# Mutating a nanobody against the Pam3 plug gp18 domain

The target was the cyanophage baseplate Pam3 plug gp18 domain-containing protein from Yersinia.

Target sequence: MTQLINLESTPNQSLTIRLENSRYEIVLNTLNDDLLSISIFRNGLSLIKGVRVMPYTLLLPKHLQLNDGNFYFDTPDDEYPHYERFIDNHRFYYIPATEV

Starting nanobody, numbered sequentially along the chain: QVQLQESGGGLVQAGGSLRLSCAASGHTLIALKTGWFRQAPGKEREFVGAISYPSESTSYADSVKDRFTISRDNAKNTVYLEMNNLKPEDTAVYYCAAIDPYYGSKNPRKRYGYWGQGTQVTVSS

Structure prediction before any mutation:
């Protein structure tokens, strides 16, 4: 089921998390107030690197998702995700393939 | 890929209530965010409110806050707009819309890529 991924309120962070049957590494970098960049690795394989994050946008293109899950940010009023709000209402989710 | 169909519109007297439904169908897809919009004759389409998945966080335009409530029934793949204390200025065609999760745009209105046909709501005085 769709799962909240806990983030720290820091402008740059990385985390490793097991989601379903895969290990993901997620790297977040803040470049300015409207520019959050994300890189995602699955089982050591780089899927996306340095992609600008938009709210309510699935981060992995379909051909890289295949039968695996995807990721997106939920923000109020479609605000661009920002690290100061990660412990508040800028939420990062993993959505399984069965729900997309 | 997503098809949306509004229902529940009609004529209601001022002060009354009405519930609109937005049923989603398609091959897959939980809508990550579903919005309600309305358009009165001669006016631009305006945002009414939205609900997100899975948190079900809601947001509303100031003009309808505290009178309108958006909810979701995931089993029926349906989003509702409950409208209470209706006023003549609420008269409009109401549309539901869903975010296209594969299309990123800086303009939030352009992010809604799937739209219903609309349902007329008329509030008489």
């Amino acid at each position: 089921m769709t799962q909240l991924i806990n983030l720290e309120s820091t402008p740059n962070q990385s985390l490793t998390i097991r989601l379903e049957n895969s290990r993901y590494e997620i790297v977040l970098n803040t470049l300015n107030d409207d520019l959050l960049s994300i890189s995602i690795f699955r089982n050591g394989l780089s899927l996306i690197k340095g992609v600008r994050v938009m709210p309510y946008t699935l981060l992995l293109p379909k051909h890289l998702q295949l039968n695996d899950g995807n990721f997106y940010f939920d923000t109020p009023d479609d605000e661009y995700p920002h690290y100061e709000r990660f412990i508040d209402n800028h939420r990062f989710y993993y959505i399984p393939a069965t729900e997309v | 890929q997503v098809q949306l169909q509004e229902s529940g519109g009609g004529l209601v007297q001022a002060g009354g209530s009405l519930r609109l439904s937005c049923a989603a169908s398609g091959h897959t897809l939980i809508a990550l965010k579903t919005g309600w919009f309305r358009q009165a004759p001669g006016k631009e389409r305006e945002f009414v409110g939205a609900i997100s998945y899975p948190s079900e966080s809601t947001s509303y335009a100031d003009s309808v806050k505290d009178r309108f409530t958006i909810s979701r029934d995931n089993a029926k793949n349906t989003v509702y707009l409950e409208m209470n204390n209706l006023k003549p200025e609420d008269t409009a065609v109401y549309y539901c819309a869903a975010i296209d999760p594969y299309y990123g745009s800086k303009n939030p209105r352009k992010r809604y890529g799937y739209w219903g046909q609309g349902t007329q709501v008329t509030v008489s005085s």

All structures were computer models, and every effect on binding was predicted from them rather than measured.

## CDR2 and the CDR3 loop

Step 1 was Y53R+Y102F. Binder Y53 had rested on target T2 and hydrogen-bonded to Y72 and E99, while binder Y102 lay against target L58 and K62 and bonded to Q65. The prediction was a worse binder. R53 kept the backbone bond to Y72 and reached target I95 and the E99 backbone. F102 added target V100 but lacked the hydroxyl for Q65, a plausible cost that the paired mutations left unproven.

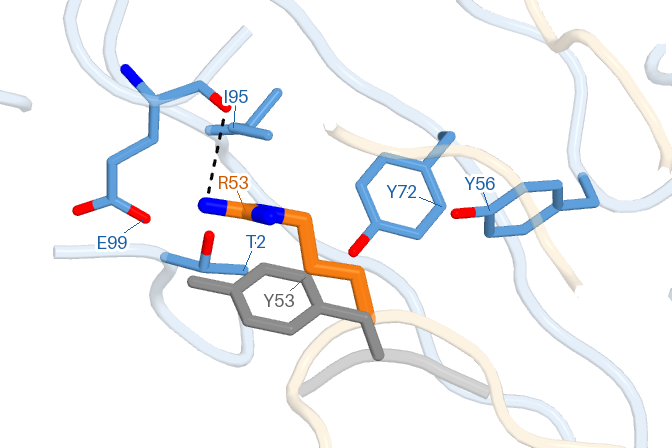
Y53R near target T2, Y56, Y72, I95 and E99, with the old side chain gray, the new one orange and target residues blue. These views use one predicted model apiece and draw its polar contacts as dashes; the text goes by what most predictions agree on, which may be fewer bonds.

Step 2, D100F+G104A, changed an aspartate with no stable target contact and a glycine that grazed target M54 and T57. The design ended up binding worse in the model. F100 settled on target I95 and V100, but the pose shifted and binder Y53 lost its bonds to Y72 and E99. The rearrangement probably cost more than the new packing returned.

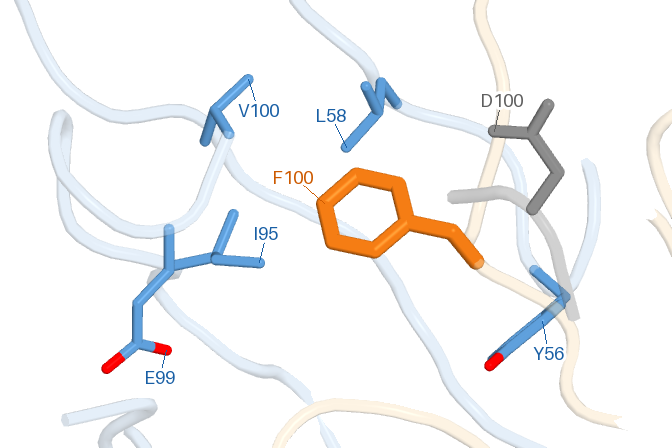
D100F, with the old binder laid onto the new pose, near target Y56, L58, I95, E99 and V100.

Step 3, P108G, replaced a proline that had no lasting contact with the target. Predicted affinity stayed level with the parent. Glycine made no such contact either, and the starting design remained the parent.

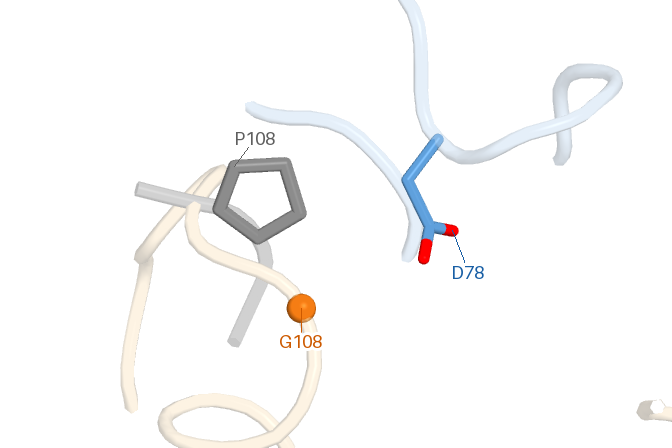
P108G, shown with target D78.

Step 4, G104Y, returned to the glycine at the edge of target M54 and T57. The mutation was predicted to enhance affinity and was carried forward. Y104 lay against target M54, P55 and T57, and binder Y53 gained a hydrogen bond to target T2. The likely benefit was a side chain on a surface that glycine had left mostly uncovered.

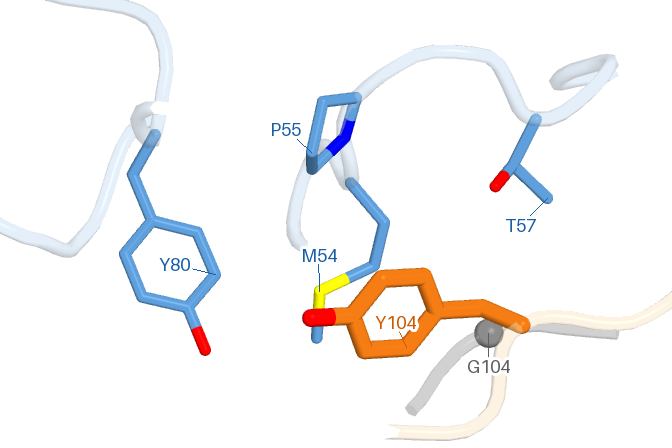
G104Y beside target M54, P55, T57 and Y80.

## CDR1 and CDR2 around target T2, Y72 and E99

Step 5 was I30L+K106R. Binder I30 had leaned on target E99, and K106 only brushed target Y80. The computed result was no real change in binding, so the parent stayed. L30 lost steady contact, R106 remained marginal, and binder Y53 lost its bond to T2, suggesting that these contacts mattered little.

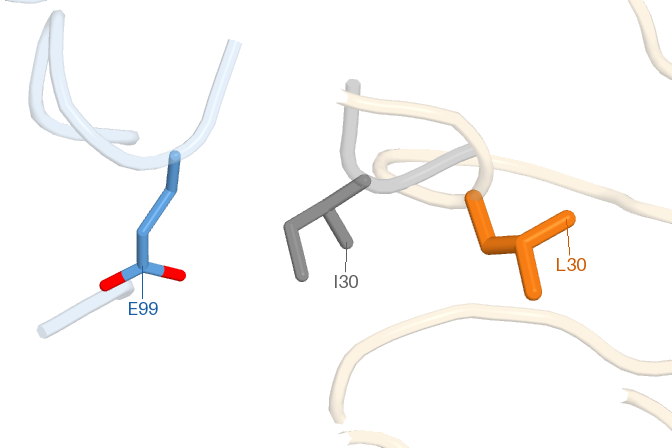
I30L next to target E99.

Step 6, Y53P, removed a tyrosine that sat on target T2 and hydrogen-bonded to T2, E99 and, through its backbone, Y72. The nanobody ended up with weaker predicted binding. P53 made only a backbone bond to target Y56. Proline lacks an amide hydrogen and restricts the backbone, so it may have misshaped CDR2 as well as removing the tyrosine's contacts.

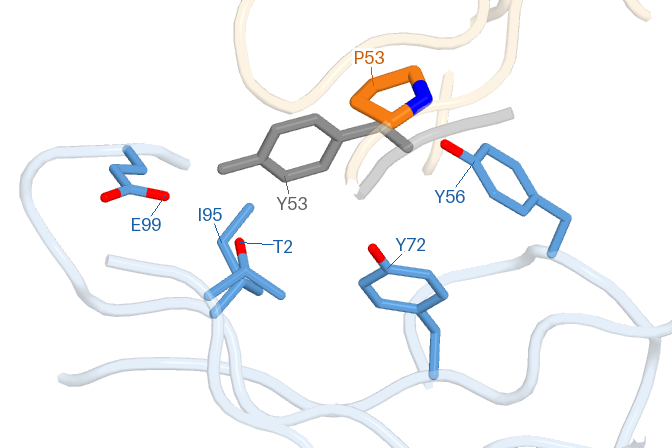
Y53P among target T2, Y56, Y72, I95 and E99.

Step 7 was L32I+S55M. Binder L32 had nestled against target Y56, L58 and Y72, and S55 had bonded to target D74. Modelled affinity held about level, and neither mutation was kept. I32 retained both tyrosines but not L58, while M55 traded the hydrogen bond for contact with target R91. The losses may have been small or offset by that packing.

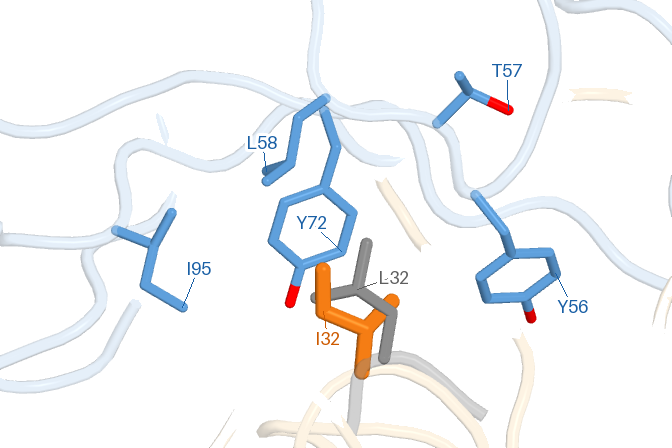
L32I with target Y56, T57, L58, Y72 and I95.

Step 8, L29N+Y53R, changed a leucine that skimmed target E99 and the tyrosine bonded to target T2, Y72 and E99. The pair was computed to be affinity-neutral and was set aside. R53 kept only the backbone bond to Y72, but N29 settled against E99 and binder I30 reached target V100, possibly compensating.

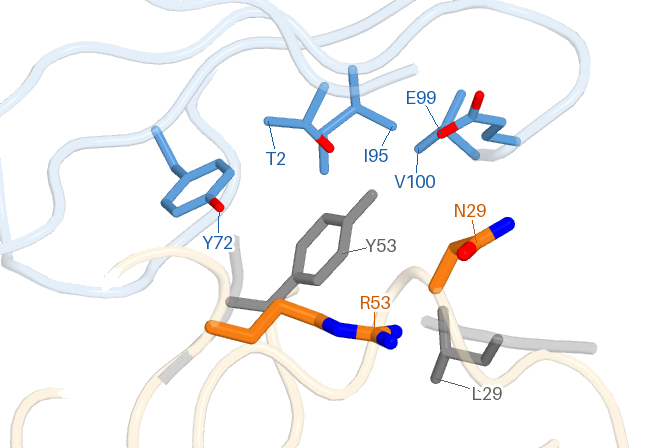
L29N+Y53R near target T2, Y72, I95, E99 and V100.

Step 9, Y53W+Y104G, replaced the same tyrosine along with the one covering target M54, P55 and T57. The prediction was a far worse binder. W53 held only the Y72 backbone bond, and G104 had no stable contact. New contacts elsewhere, including a salt bridge from binder K33 to target D74, did not make up the difference. Undoing step 4 probably explained part of the drop, though the tryptophan's share was unknown.

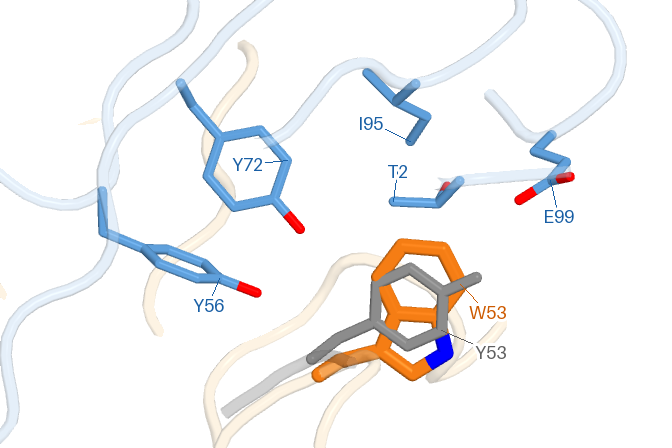
Y53W among target T2, Y56, Y72, I95 and E99.

Step 10 was L32P+S52T. Binder L32 had touched target Y56, L58 and Y72, while S52 touched Y56 and bonded to target D74. The modelled design bound about as well as before, and the parent was retained. P32 still met both tyrosines and T52 still met Y56, so the lost contacts with L58 and D74 appeared dispensable.

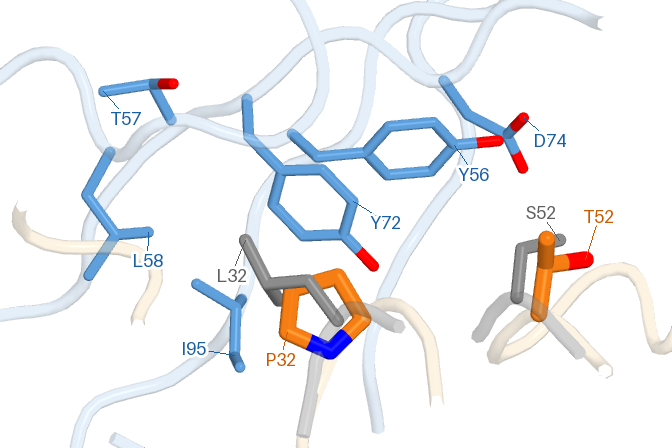
L32P+S52T with target Y56, T57, L58, Y72, D74 and I95.

Step 11 was L29G+P54E. Binder L29 had scarcely reached target E99, and P54 had rested on target T2 and Y93. Predicted affinity rose, and this variant became the parent. E54 preserved that packing and added a hydrogen bond to T2. G29 stayed peripheral, binder I30 gained target V100, and binder Y53 lost its hold on T2 and Y72. Either the new bond or greater freedom in the two loops could have helped.

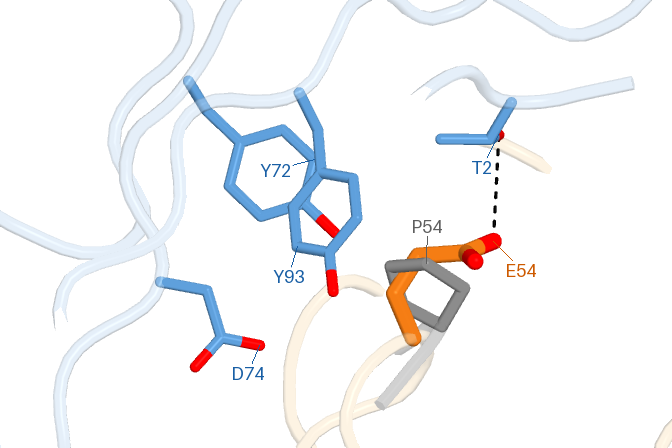
P54E beside target T2, Y72, D74 and Y93.

Step 12 was S52A+Y53R. Binder S52 had touched target Y56 and bonded to D74, whereas Y53 by now had no steady partner. The pair was predicted to be affinity-enhancing and was carried forward. A52 kept Y56 without the D74 bond, R53 only grazed target T2 and E99, and binder E54 lost its bond to T2. These contacts did not explain the gain, although the tyrosine may have been cheaper to replace once it had disengaged.

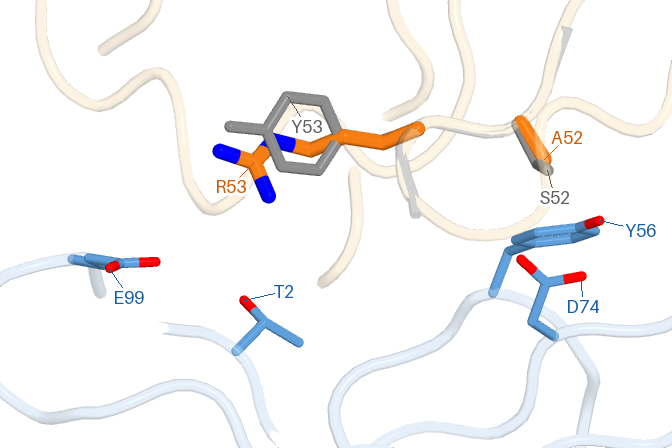
S52A+Y53R near target T2, Y56, D74 and E99.

## The target's M54–L58 loop and its neighbours

Step 13 was G29A+Y104M. Binder G29 had brushed target I95 and E99, and Y104 had covered target M54 and P55. No appreciable change in binding was predicted, and the parent stayed. A29 met E99, and M104 lay on target M54 and T57, suggesting that a flexible hydrophobic chain could stand in for the ring.

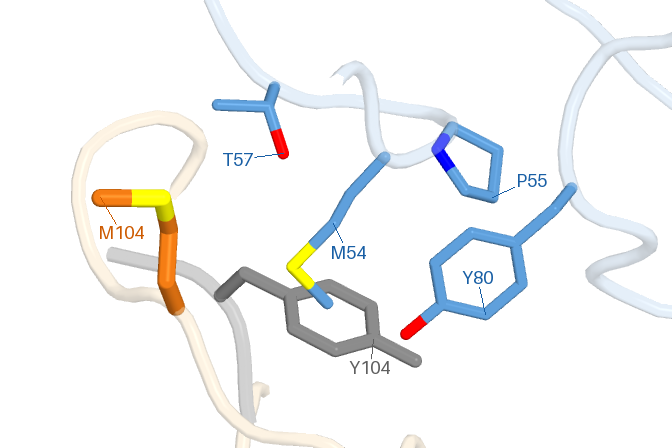
Y104M beside target M54, P55, T57 and Y80.

Step 14 was L32Y+E54S. Binder L32 had sat against target Y56, L58 and Y72, and E54 against target T2 and Y93. The design ended up binding far worse in the model. Y32 made only glancing contact with Y56, while S54 left T2, kept Y93 and bonded to target Y72 and D74. Tyrosine was probably too bulky for a site that had accepted leucine, isoleucine and proline, but a cost from E54S could not be excluded.

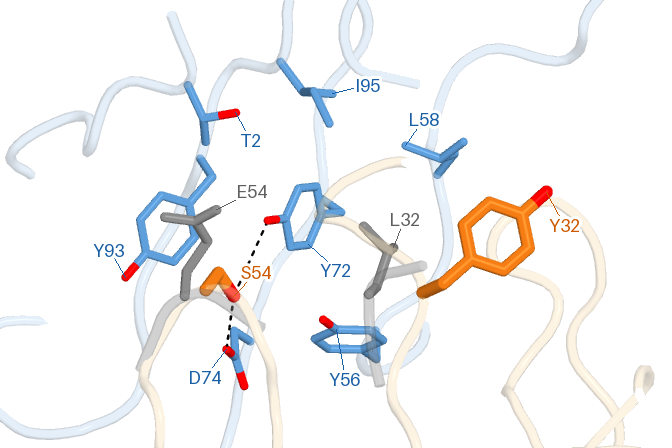
L32Y+E54S with target T2, Y56, L58, Y72, D74, Y93 and I95.

Step 15, Y104F, took the hydroxyl off the ring lying on target M54 and P55. Computed affinity stayed level, and tyrosine was retained. F104 touched the same residues, so the hydroxyl seemed to contribute little.

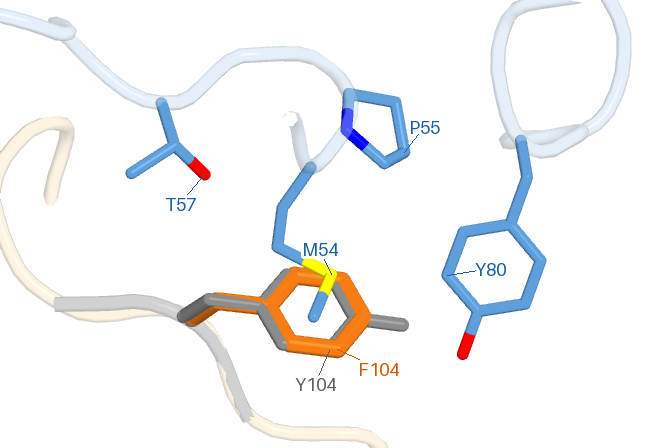
Y104F beside target M54, P55, T57 and Y80.

Step 16, Y104N, exchanged that ring on target M54 and P55 for a small amide. The mutation was affinity-neutral in the prediction and was not kept. N104 hydrogen-bonded to target T57, binder R53 formed a salt bridge with target E99, and binder I99 left target Y56. Polar contacts apparently made up for the lost packing.

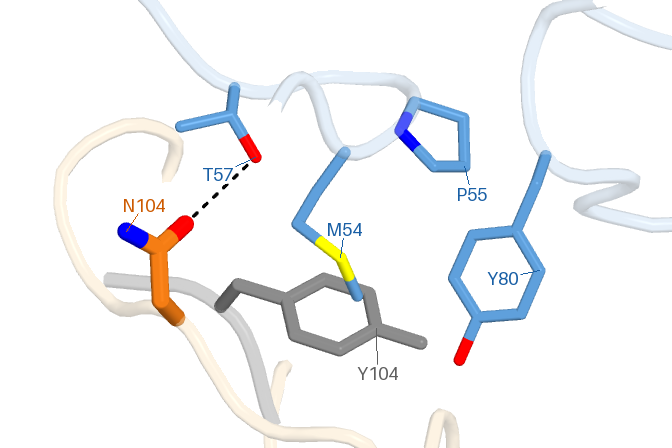
Y104N beside target M54, P55, T57 and Y80.

Step 17 was K33M+R111W. Binder K33 had lain along target Y56 and formed a salt bridge with D78, while R111 bonded to target T57 and the backbone of P55 and Y56. The prediction was a worse binder. Both new residues touched Y56, and W111 also met D78, but the polar links disappeared, as did the backbone bond from binder S55 to target D74. Nonpolar contact seemed a poor substitute beside a carboxylate and exposed backbone groups, though neither mutation was tested alone.

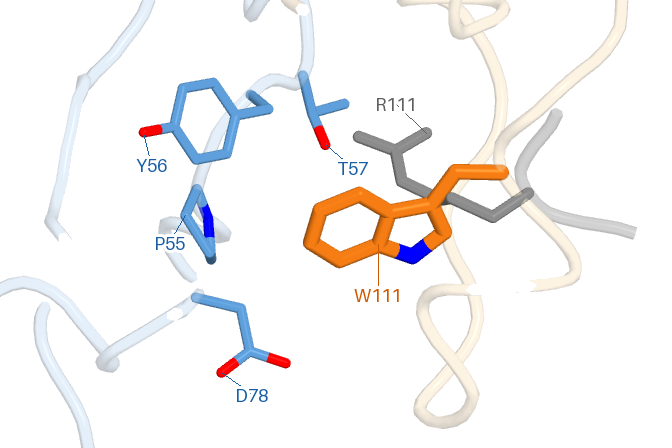
R111W near target P55, Y56, T57 and D78.

Step 18 was A52H+Y102H. Binder A52 had touched target Y56, and Y102 had rested on target L58 and K62 while bonding to Q65. The nanobody ended up with weaker predicted binding. H52 added hydrogen bonds to target Y56 and D74, and H102 kept its packing but lost Q65. Binder L32 also lost L58, and S55 its backbone bond to D74. The missing Q65 bond echoed step 1, although crowding by H52 was also plausible.

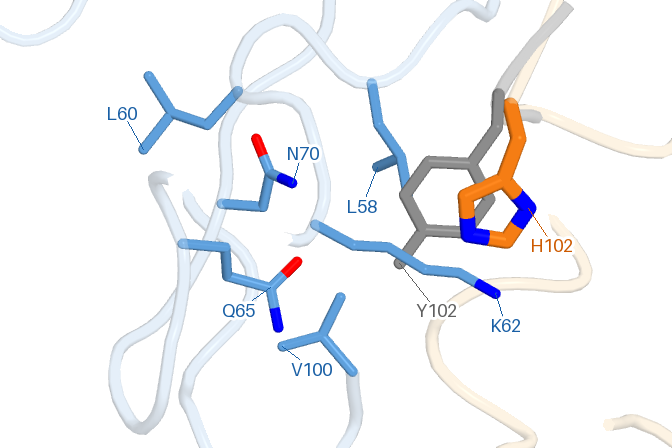
Y102H among target L58, L60, K62, Q65, N70 and V100.

## The whole interface

The best design came from step 12 and carried L29G+S52A+Y53R+P54E+G104Y. It was predicted to bind far better than the starting nanobody, with a confidently modelled interface.

Final sequence: QVQLQESGGGLVQAGGSLRLSCAASGHTGIALKTGWFRQAPGKEREFVGAIARESESTSYADSVKDRFTISRDNAKNTVYLEMNNLKPEDTAVYYCAAIDPYYYSKNPRKRYGYWGQGTQVTVSS

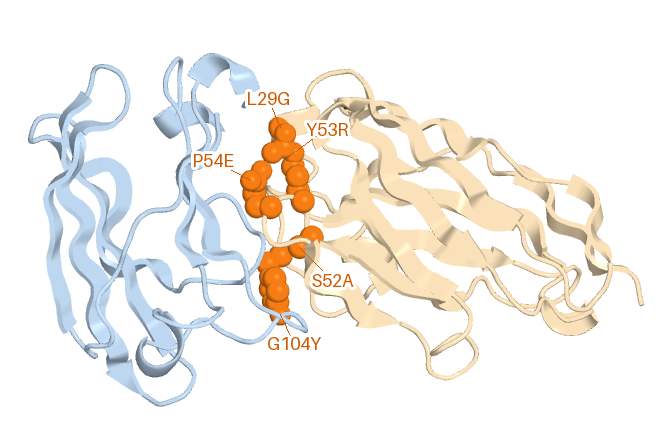
The final complex, with the target pale blue, the binder pale orange and side chains that differ from the start as orange spheres.

The predictions favored a binder built around the target's M54–L58 loop. Binder L32, K33, A52 and I99 surrounded target Y56, and binder P101 paired its backbone with target L58. Position 104 gave the only gain traced to a single mutation. It needed a side chain able to reach the loop, and tyrosine, phenylalanine, methionine and asparagine served about equally.

Around that core, the favored designs kept polar pairings between binder K33 and target D78, binder R111 and target P55–T57, and binder Y102 and target Q65, although the evidence came from paired mutations. They had a compact aliphatic residue at 32 and a small one at 52. Glutamate at 54, against target T2 and Y93, was favored together with glycine at 29, while the fate of arginine at 53 depended on its context.

The predictions argued against proline at 53 and glycine at 104 and, less directly, against bulky rings at 32, 52 or 100 and hydrophobic replacements for K33 and R111. New contacts alone were a poor guide, since several variants gained them and still had weaker predicted binding.